The starting design is a 66-residue minibinder whose two helices and connecting loop lie against a largely helical face of a response regulator from Erysipelothrix.

Target: MYTITIISHHENLDILDCFDPTWCVKCVHTFPLQSEDTDCFLVDIDYCDHDGAALISWLNQNYHKPIVILTTRYRPKRTLELLVQGAQDYLVEPYNCEITHERITTLIETYDKRKHI

Starting design: SRREVRRLRRRLDDALREYDRMRAAAGSGSDDDISPLARRAMDRLARRYLAVRRQFTDAQLRLAAQ

In silico complex, binder last:
Amino acid sequence: MYTITIISHHENLDILDCFDPTWCVKCVHTFPLQSEDTDCFLVDIDYCDHDGAALISWLNQNYHKPIVILTTRYRPKRTLELLVQGAQDYLVEPYNCEITHERITTLIETYDKRKHI
Amino acid sequence: SRREVRRLRRRLDDALREYDRMRAAAGSGSDDDISPLARRAMDRLARRYLAVRRQFTDAQLRLAAQ
Repeated sequence: MYTITIISHHENLDILDCFDPTWCVKCVHTFPLQSEDTDCFLVDIDYCDHDGAALISWLNQNYHKPIVILTTRYRPKRTLELLVQGAQDYLVEPYNCEITHERITTLIETYDKRKHI
Repeated sequence: SRREVRRLRRRLDDALREYDRMRAAAGSGSDDDISPLARRAMDRLARRYLAVRRQFTDAQLRLAAQ
């Protein structure tokens, strides 16, 4: 069972339909300044348009957890900026639930193994 | 090893340069103006960058652990 934190200005995201029913999903609409107990962050690219590089950098420095960018379409310039700031992957609409589940699970598992080596 | 870390750092730099060349060739306009063909090529290059970055991070952790 994993805890997934979604950071977005929007409440209804299509990716929610792809989550494993055993996952605990939290949605936040603000910059998380306090400690968040999570296995992975999913950050809506629209949120990143307002505070993006600062948010990604801060999450990497403070949580050491994988970060995935959610977007409605691939945005080459913006997505690269966020990847360089430390985002670990990106997912593009329309979401394939099998691919979404596999990428999130693999990223969490791989990230945890690196921290214990 | 330090040699592996240096090799992967060079590959990482090369992957970023290739992406930046493609981005510059697509112009300075909005992401919305990029052709479907160029967008797909850049998506592929971003995936390559991520793969190399993961290898580089793993090599750094192995070096730090010795």

In the binder's loop, D31 hydrogen-bonds to the backbone of target K77 and R78, and D32 forms a salt bridge with target R73. Binder Y19, on helix 1, rests on target P76 and L80. Helix 2 covers target Y74, L83 and Y90, and its R47 and R54 pair with target D89. Nothing here is measured in a laboratory: the structures are predicted, and each outcome is the model's assessment of the interface.

Candidate 1 combines D20A, A46G and R53S, and it underperforms the start in silico by a wide margin. On helix 2, the mutations remove the A46 methyl group that meets target Y90 and the R53 side chain that hydrogen-bonds to the backbone of target L83 and A87. D20, on helix 1, only grazes target L80. The variant cannot be placed reliably, so the cause remains open.

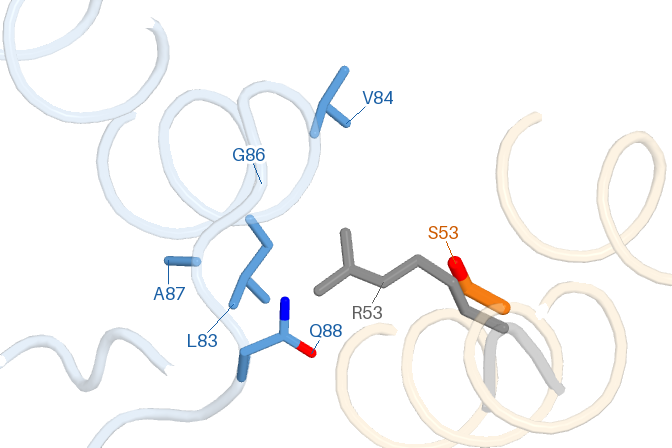
R53S near target L83, A87 and Q88, with the variant laid onto the earlier pose (old side chain gray, new one orange, target residues blue). Dashes in these pictures mark polar contacts in a single prediction; the description keeps to bonds found in a majority of the models.

With R47N and L61Y, candidate 2 has much weaker predicted binding than the start. Binder L61, late in helix 2, originally touches target R114, while R47 pairs with target D89 and hydrogen-bonds to Y90. A short, neutral asparagine probably cannot do the same, but no dependable pose emerges to show this.

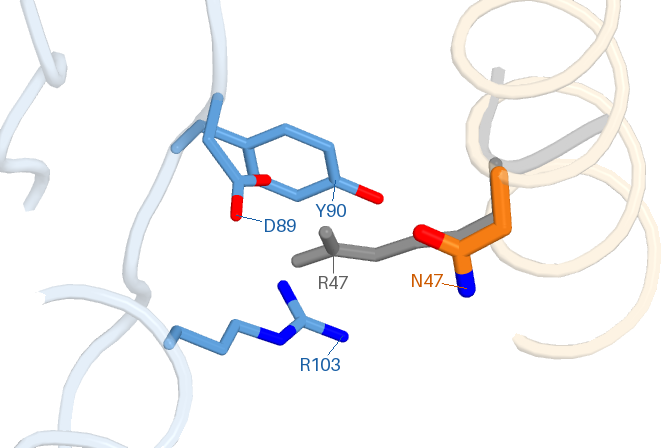
R47N beside target D89, Y90 and R103.

Candidate 3 pairs G27D with L61Y and performs about level with the start. The loop loses a backbone hydrogen bond to target K77, while binder Y61 hydrogen-bonds to target R114 and reaches K115. Tolerance of tyrosine here suggests that R47N is the costlier mutation in candidate 2.

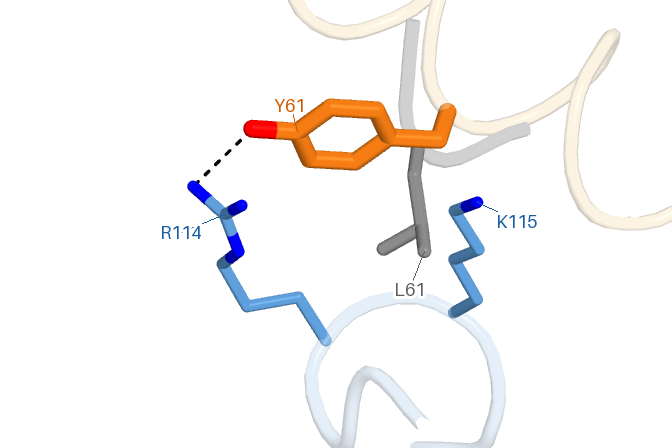
L61Y with target R114 and K115.

Candidate 4, carrying G29K and L61I, outperforms the start in silico and becomes the running best. Loop position 29 keeps its backbone hydrogen bond to target K77, and binder I61 touches target I117 as well as R114. The added hydrophobic contact may explain the gain, although neither mutation is tested alone.

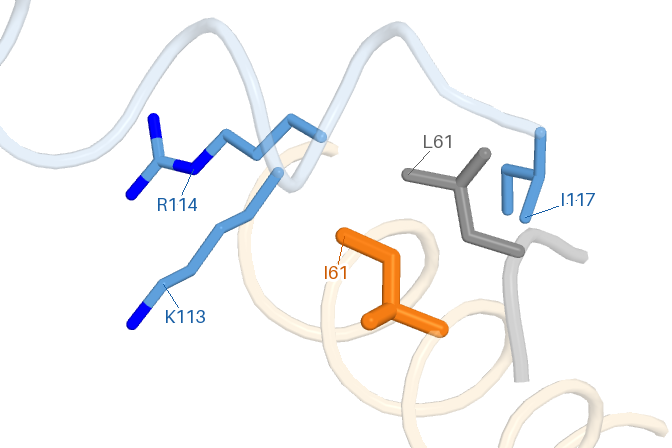
L61I with target K113, R114 and I117.

In candidate 5, L16Y, R54M and Q60R make predicted binding far weaker than that of the running best. Binder Y16, on helix 1, sits more fully against target L80 and V84, and position 60 stays out of steady contact. Neutral M54, however, gives up the salt bridge to target D89 and a hydrogen bond to the Q88 backbone. Binder R39 and M42 also lose hydrogen bonds to target Y74, so polar losses may outweigh the added packing.

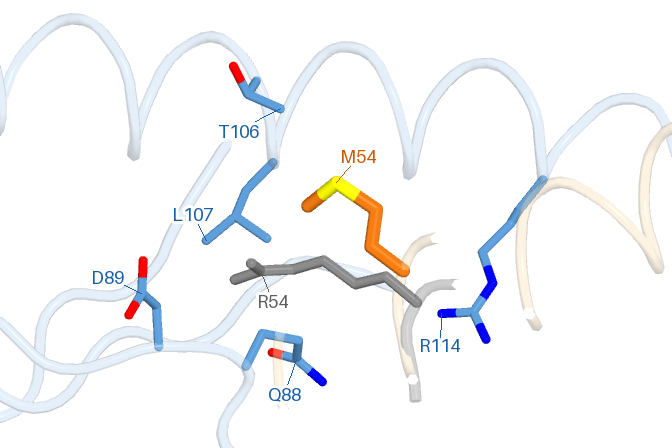
R54M among target Q88, D89 and L107.

Candidate 6 introduces Y19F, S28N and M42H, and it falls far below the running best in silico. Binder F19 still meets target L80 but lacks the hydroxyl that bonds to Y74 and the P76 backbone. On helix 2, the more polar H42 stays against target P76 but loses a backbone hydrogen bond to Y74. Loop position 28 merely brushes target K77 either way. The lost bonds are a plausible cause.

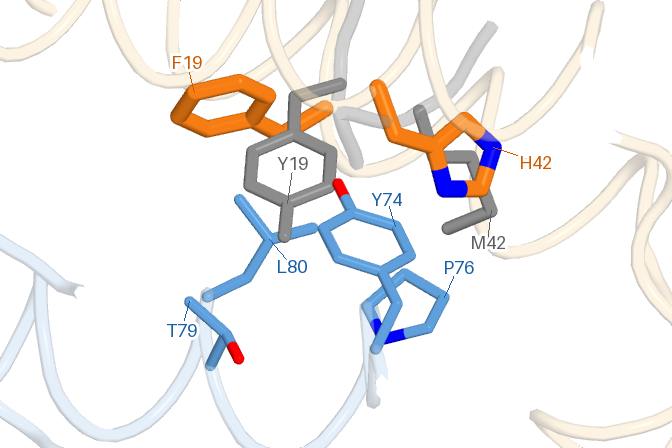
Y19F and M42H around target Y74, P76 and L80.

For candidate 7, with D31Y and D32F, predicted binding is much weaker. The original loop aspartates engage a basic stretch of the target comprising R73, R75, K77 and R78. Bulky, uncharged rings likely suit it poorly, though the model finds no trustworthy placement for the variant.

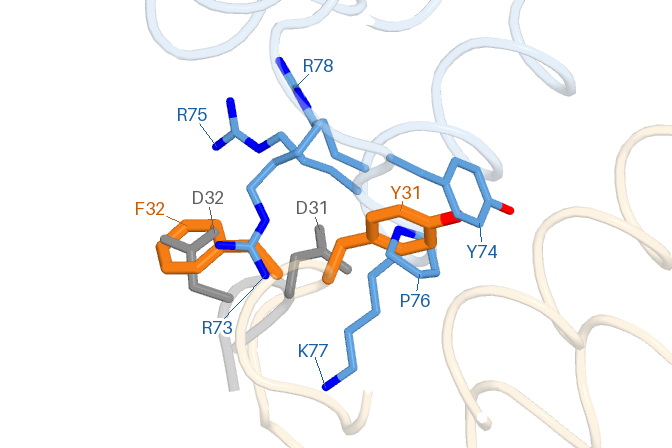
D31Y and D32F laid onto the earlier pose, alongside target R73 through R78.

Candidate 8 makes A46Y and Q60Y and heavily underperforms in silico. Binder A46 sits against target Y90, whereas Q60 has no lasting contact. Crowding by a large ring at position 46 is the likelier explanation, but the variant's pose is too uncertain to confirm it.

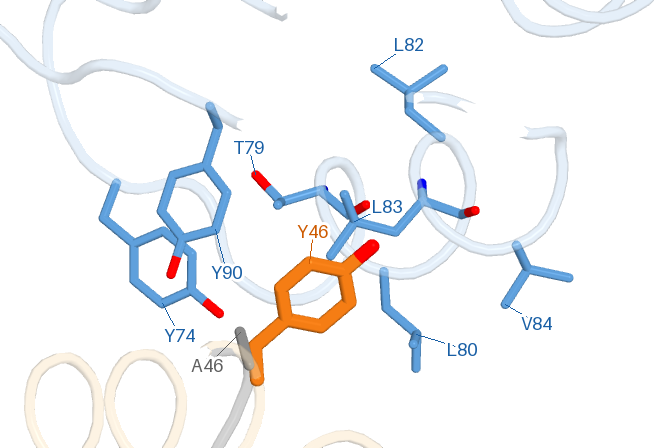
A46Y laid onto the earlier pose, near target L80, L83 and Y90.

R39Q and R54K give candidate 9 weaker predicted binding than the running best. Early in helix 2, Q39 loses the arginine's hydrogen bond to the target Y74 backbone and only skims Y74 and P76. Binder K54 no longer holds target Q88 or D89, which suggests that positive charge alone does not replace arginine's reach and bonding geometry.

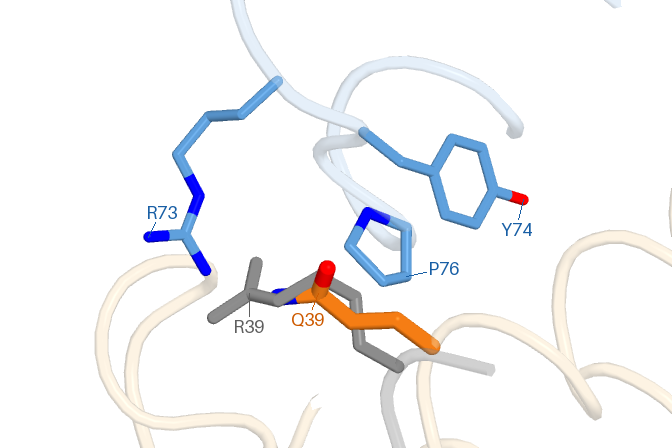
R39Q beside target R73, Y74 and P76.

Candidate 10, with D43Y and R54D, underperforms the running best in silico. On helix 2, Y43 hydrogen-bonds to the backbone of target T72 and R75 and lies against R73, P76, Y90 and V92. Binder D54, now matching the charge of target D89, disengages, and the salt bridge from binder D32 to target R73 disappears. The tyrosine's contacts apparently do not make up for such losses.

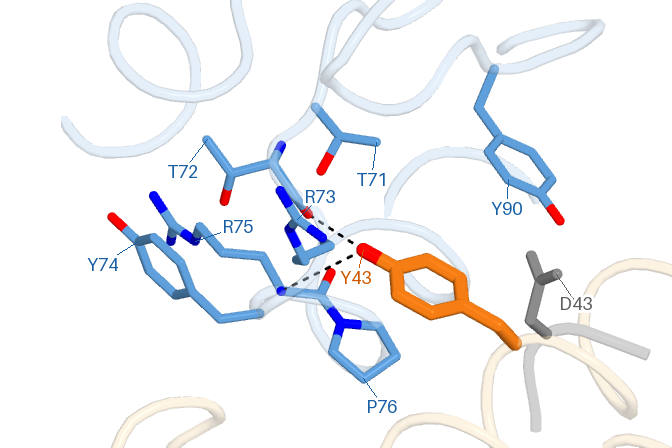
D43Y among target T72, R73, R75, P76 and Y90.

Candidate 11 brings together Y19M, K29D and R54T, and its predicted binding is weaker. Binder M19 retains contact with target L80 but not the tyrosine's hydrogen bonds, D29 loses the backbone bond to target K77, and T54 leaves target Q88 and D89. Binder D31 gains a salt bridge to target R75, seemingly too little to compensate.

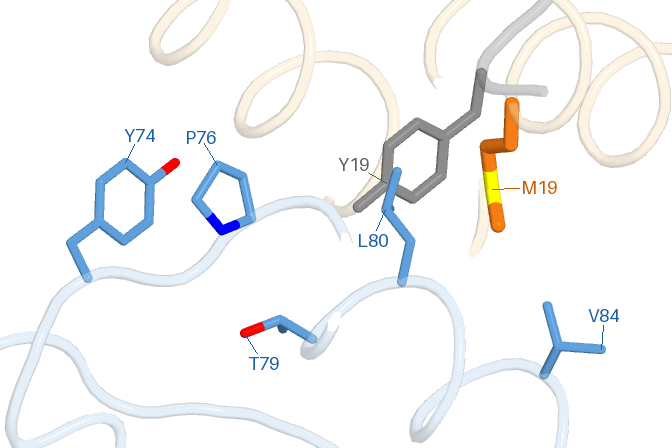
Y19M with target Y74, P76 and L80.

With A15I and M42Y, candidate 12 outperforms the running best in silico by a large margin and replaces it. Binder Y42 spreads from target P76 onto K77 and L80, while position 15, on helix 1, makes no steady contact before or after. Binder L16 and Y19 now meet target V84, and binder L45 meets target L80, although Y19 loses its hydrogen bonds. Broader nonpolar packing probably drives the gain, and an indirect contribution from I15 cannot be excluded.

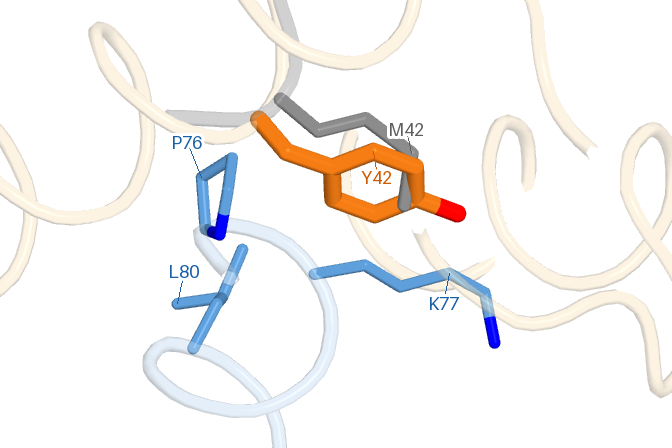
M42Y with target P76, K77 and L80, the old binder laid onto the new pose.

Candidate 13 carries Y42F, R53S and T57F, and predicted binding is essentially unchanged. Binder F42 keeps target P76 and K77 but releases L80, and S53 abandons the bonds to the target backbone. Farther along helix 2, F57 extends from target R114 onto T110 and K113, which may offset those losses.

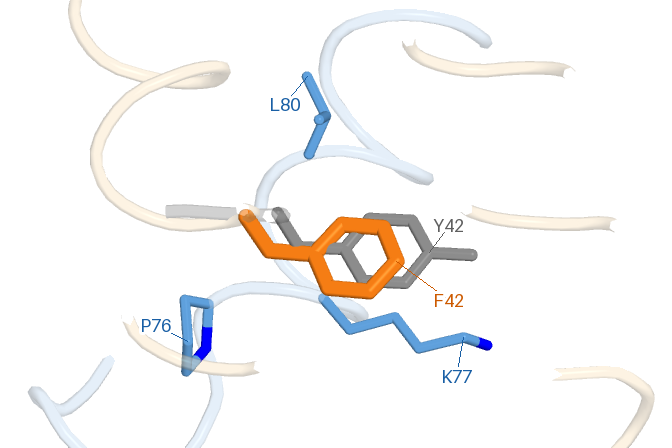
Y42F beside target P76, K77 and L80.

Y42F and A46G leave candidate 14 on a par with the running best. Binder F42 again covers target P76 and K77, suggesting that the ring matters more than its hydroxyl. Binder G46 makes only glancing contact with target L80 and L83, yet is tolerated in this background.

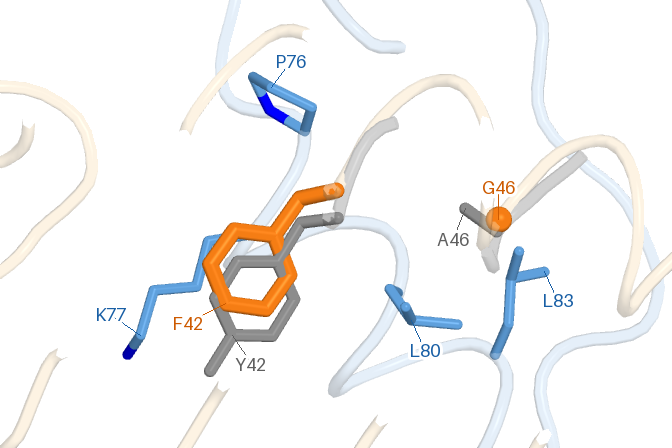
Y42F and A46G with target P76, K77, L80 and L83.

Candidate 15, bearing D31V and D32E, underperforms sharply in silico. Binder V31 loses the hydrogen bonds to the backbone of target K77 and R78, E32 fails to keep the salt bridge with target R73, and the binder shifts position. Since glutamate preserves the charge, side-chain length may also matter in this loop.

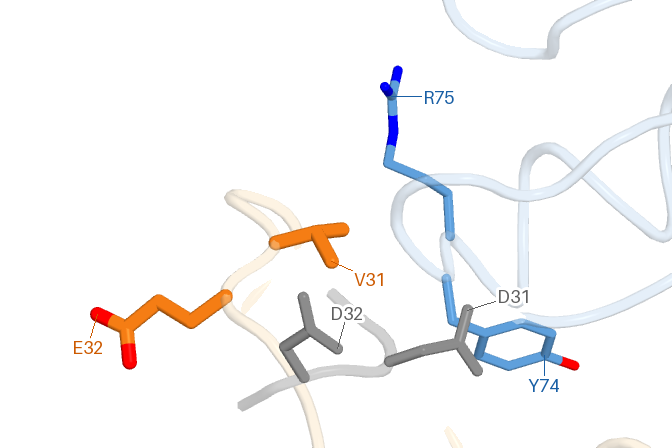
D31V and D32E near target Y74 and R75, the old binder laid onto the new pose.

In candidate 16, S28D, R39W and Y49F give stronger predicted binding, and all are kept. Binder W39 covers target Y74 as well as P76, D28 brings a negative charge into light contact with target K77, and F49 preserves the packing on target L80, L83 and V84. Binder D31 and Y42 lose contact with target P76 and L80, respectively. The broad tryptophan ring is a plausible contributor, but its effect is not isolated.

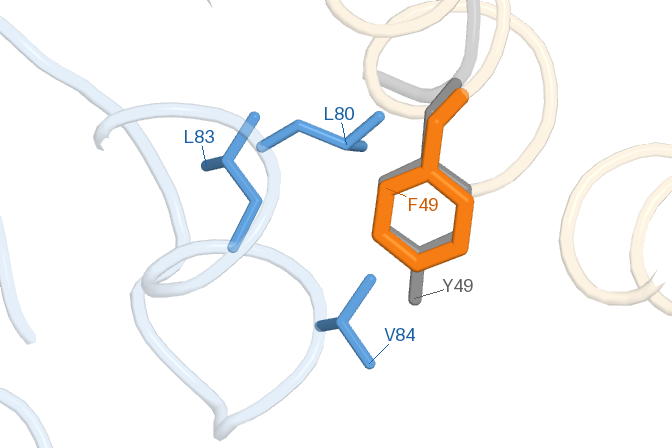
Y49F against target L80, L83 and V84.

Candidate 16 is the best design overall, with far stronger predicted binding than the start and a confidently modelled interface. It carries A15I, S28D, G29K, R39W, M42Y, Y49F and L61I.

Final design: SRREVRRLRRRLDDILREYDRMRAAAGDKSDDDISPLAWRAYDRLARRFLAVRRQFTDAQIRLAAQ

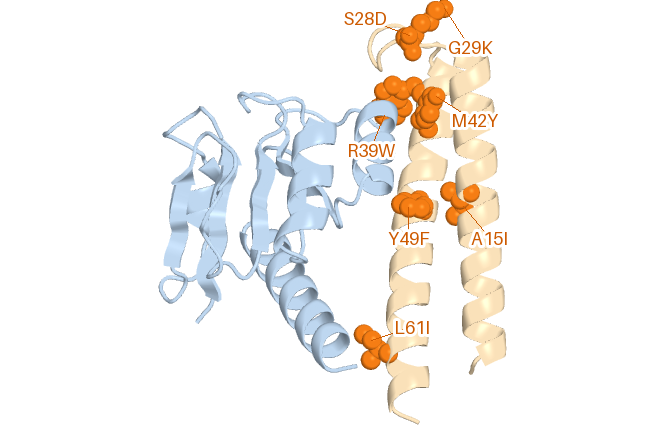
The final complex, with the target pale blue, the binder pale orange and side chains that differ from the start as orange spheres.

The predictions favor short acidic side chains at binder positions 31 and 32, facing the target's basic stretch from R73 to R78. They also favor aromatic rings at 39 and 42 over target Y74, P76 and K77, and nonpolar surface from binder 16, 19, 45, 49 and 50 over target L80, L83 and V84. Position 46 appears best kept small, and isoleucine suits 61. Arginine is preferred at 54, opposite target D89, and probably at 47, whereas R53 can be replaced in at least one setting.

Because the mutations come in groups, these preferences are inferences. The changes to avoid are replacing the loop aspartates at 31 and 32 together, adding bulk at 46, and giving up Y19 or R54, since every candidate that does so underperforms in silico.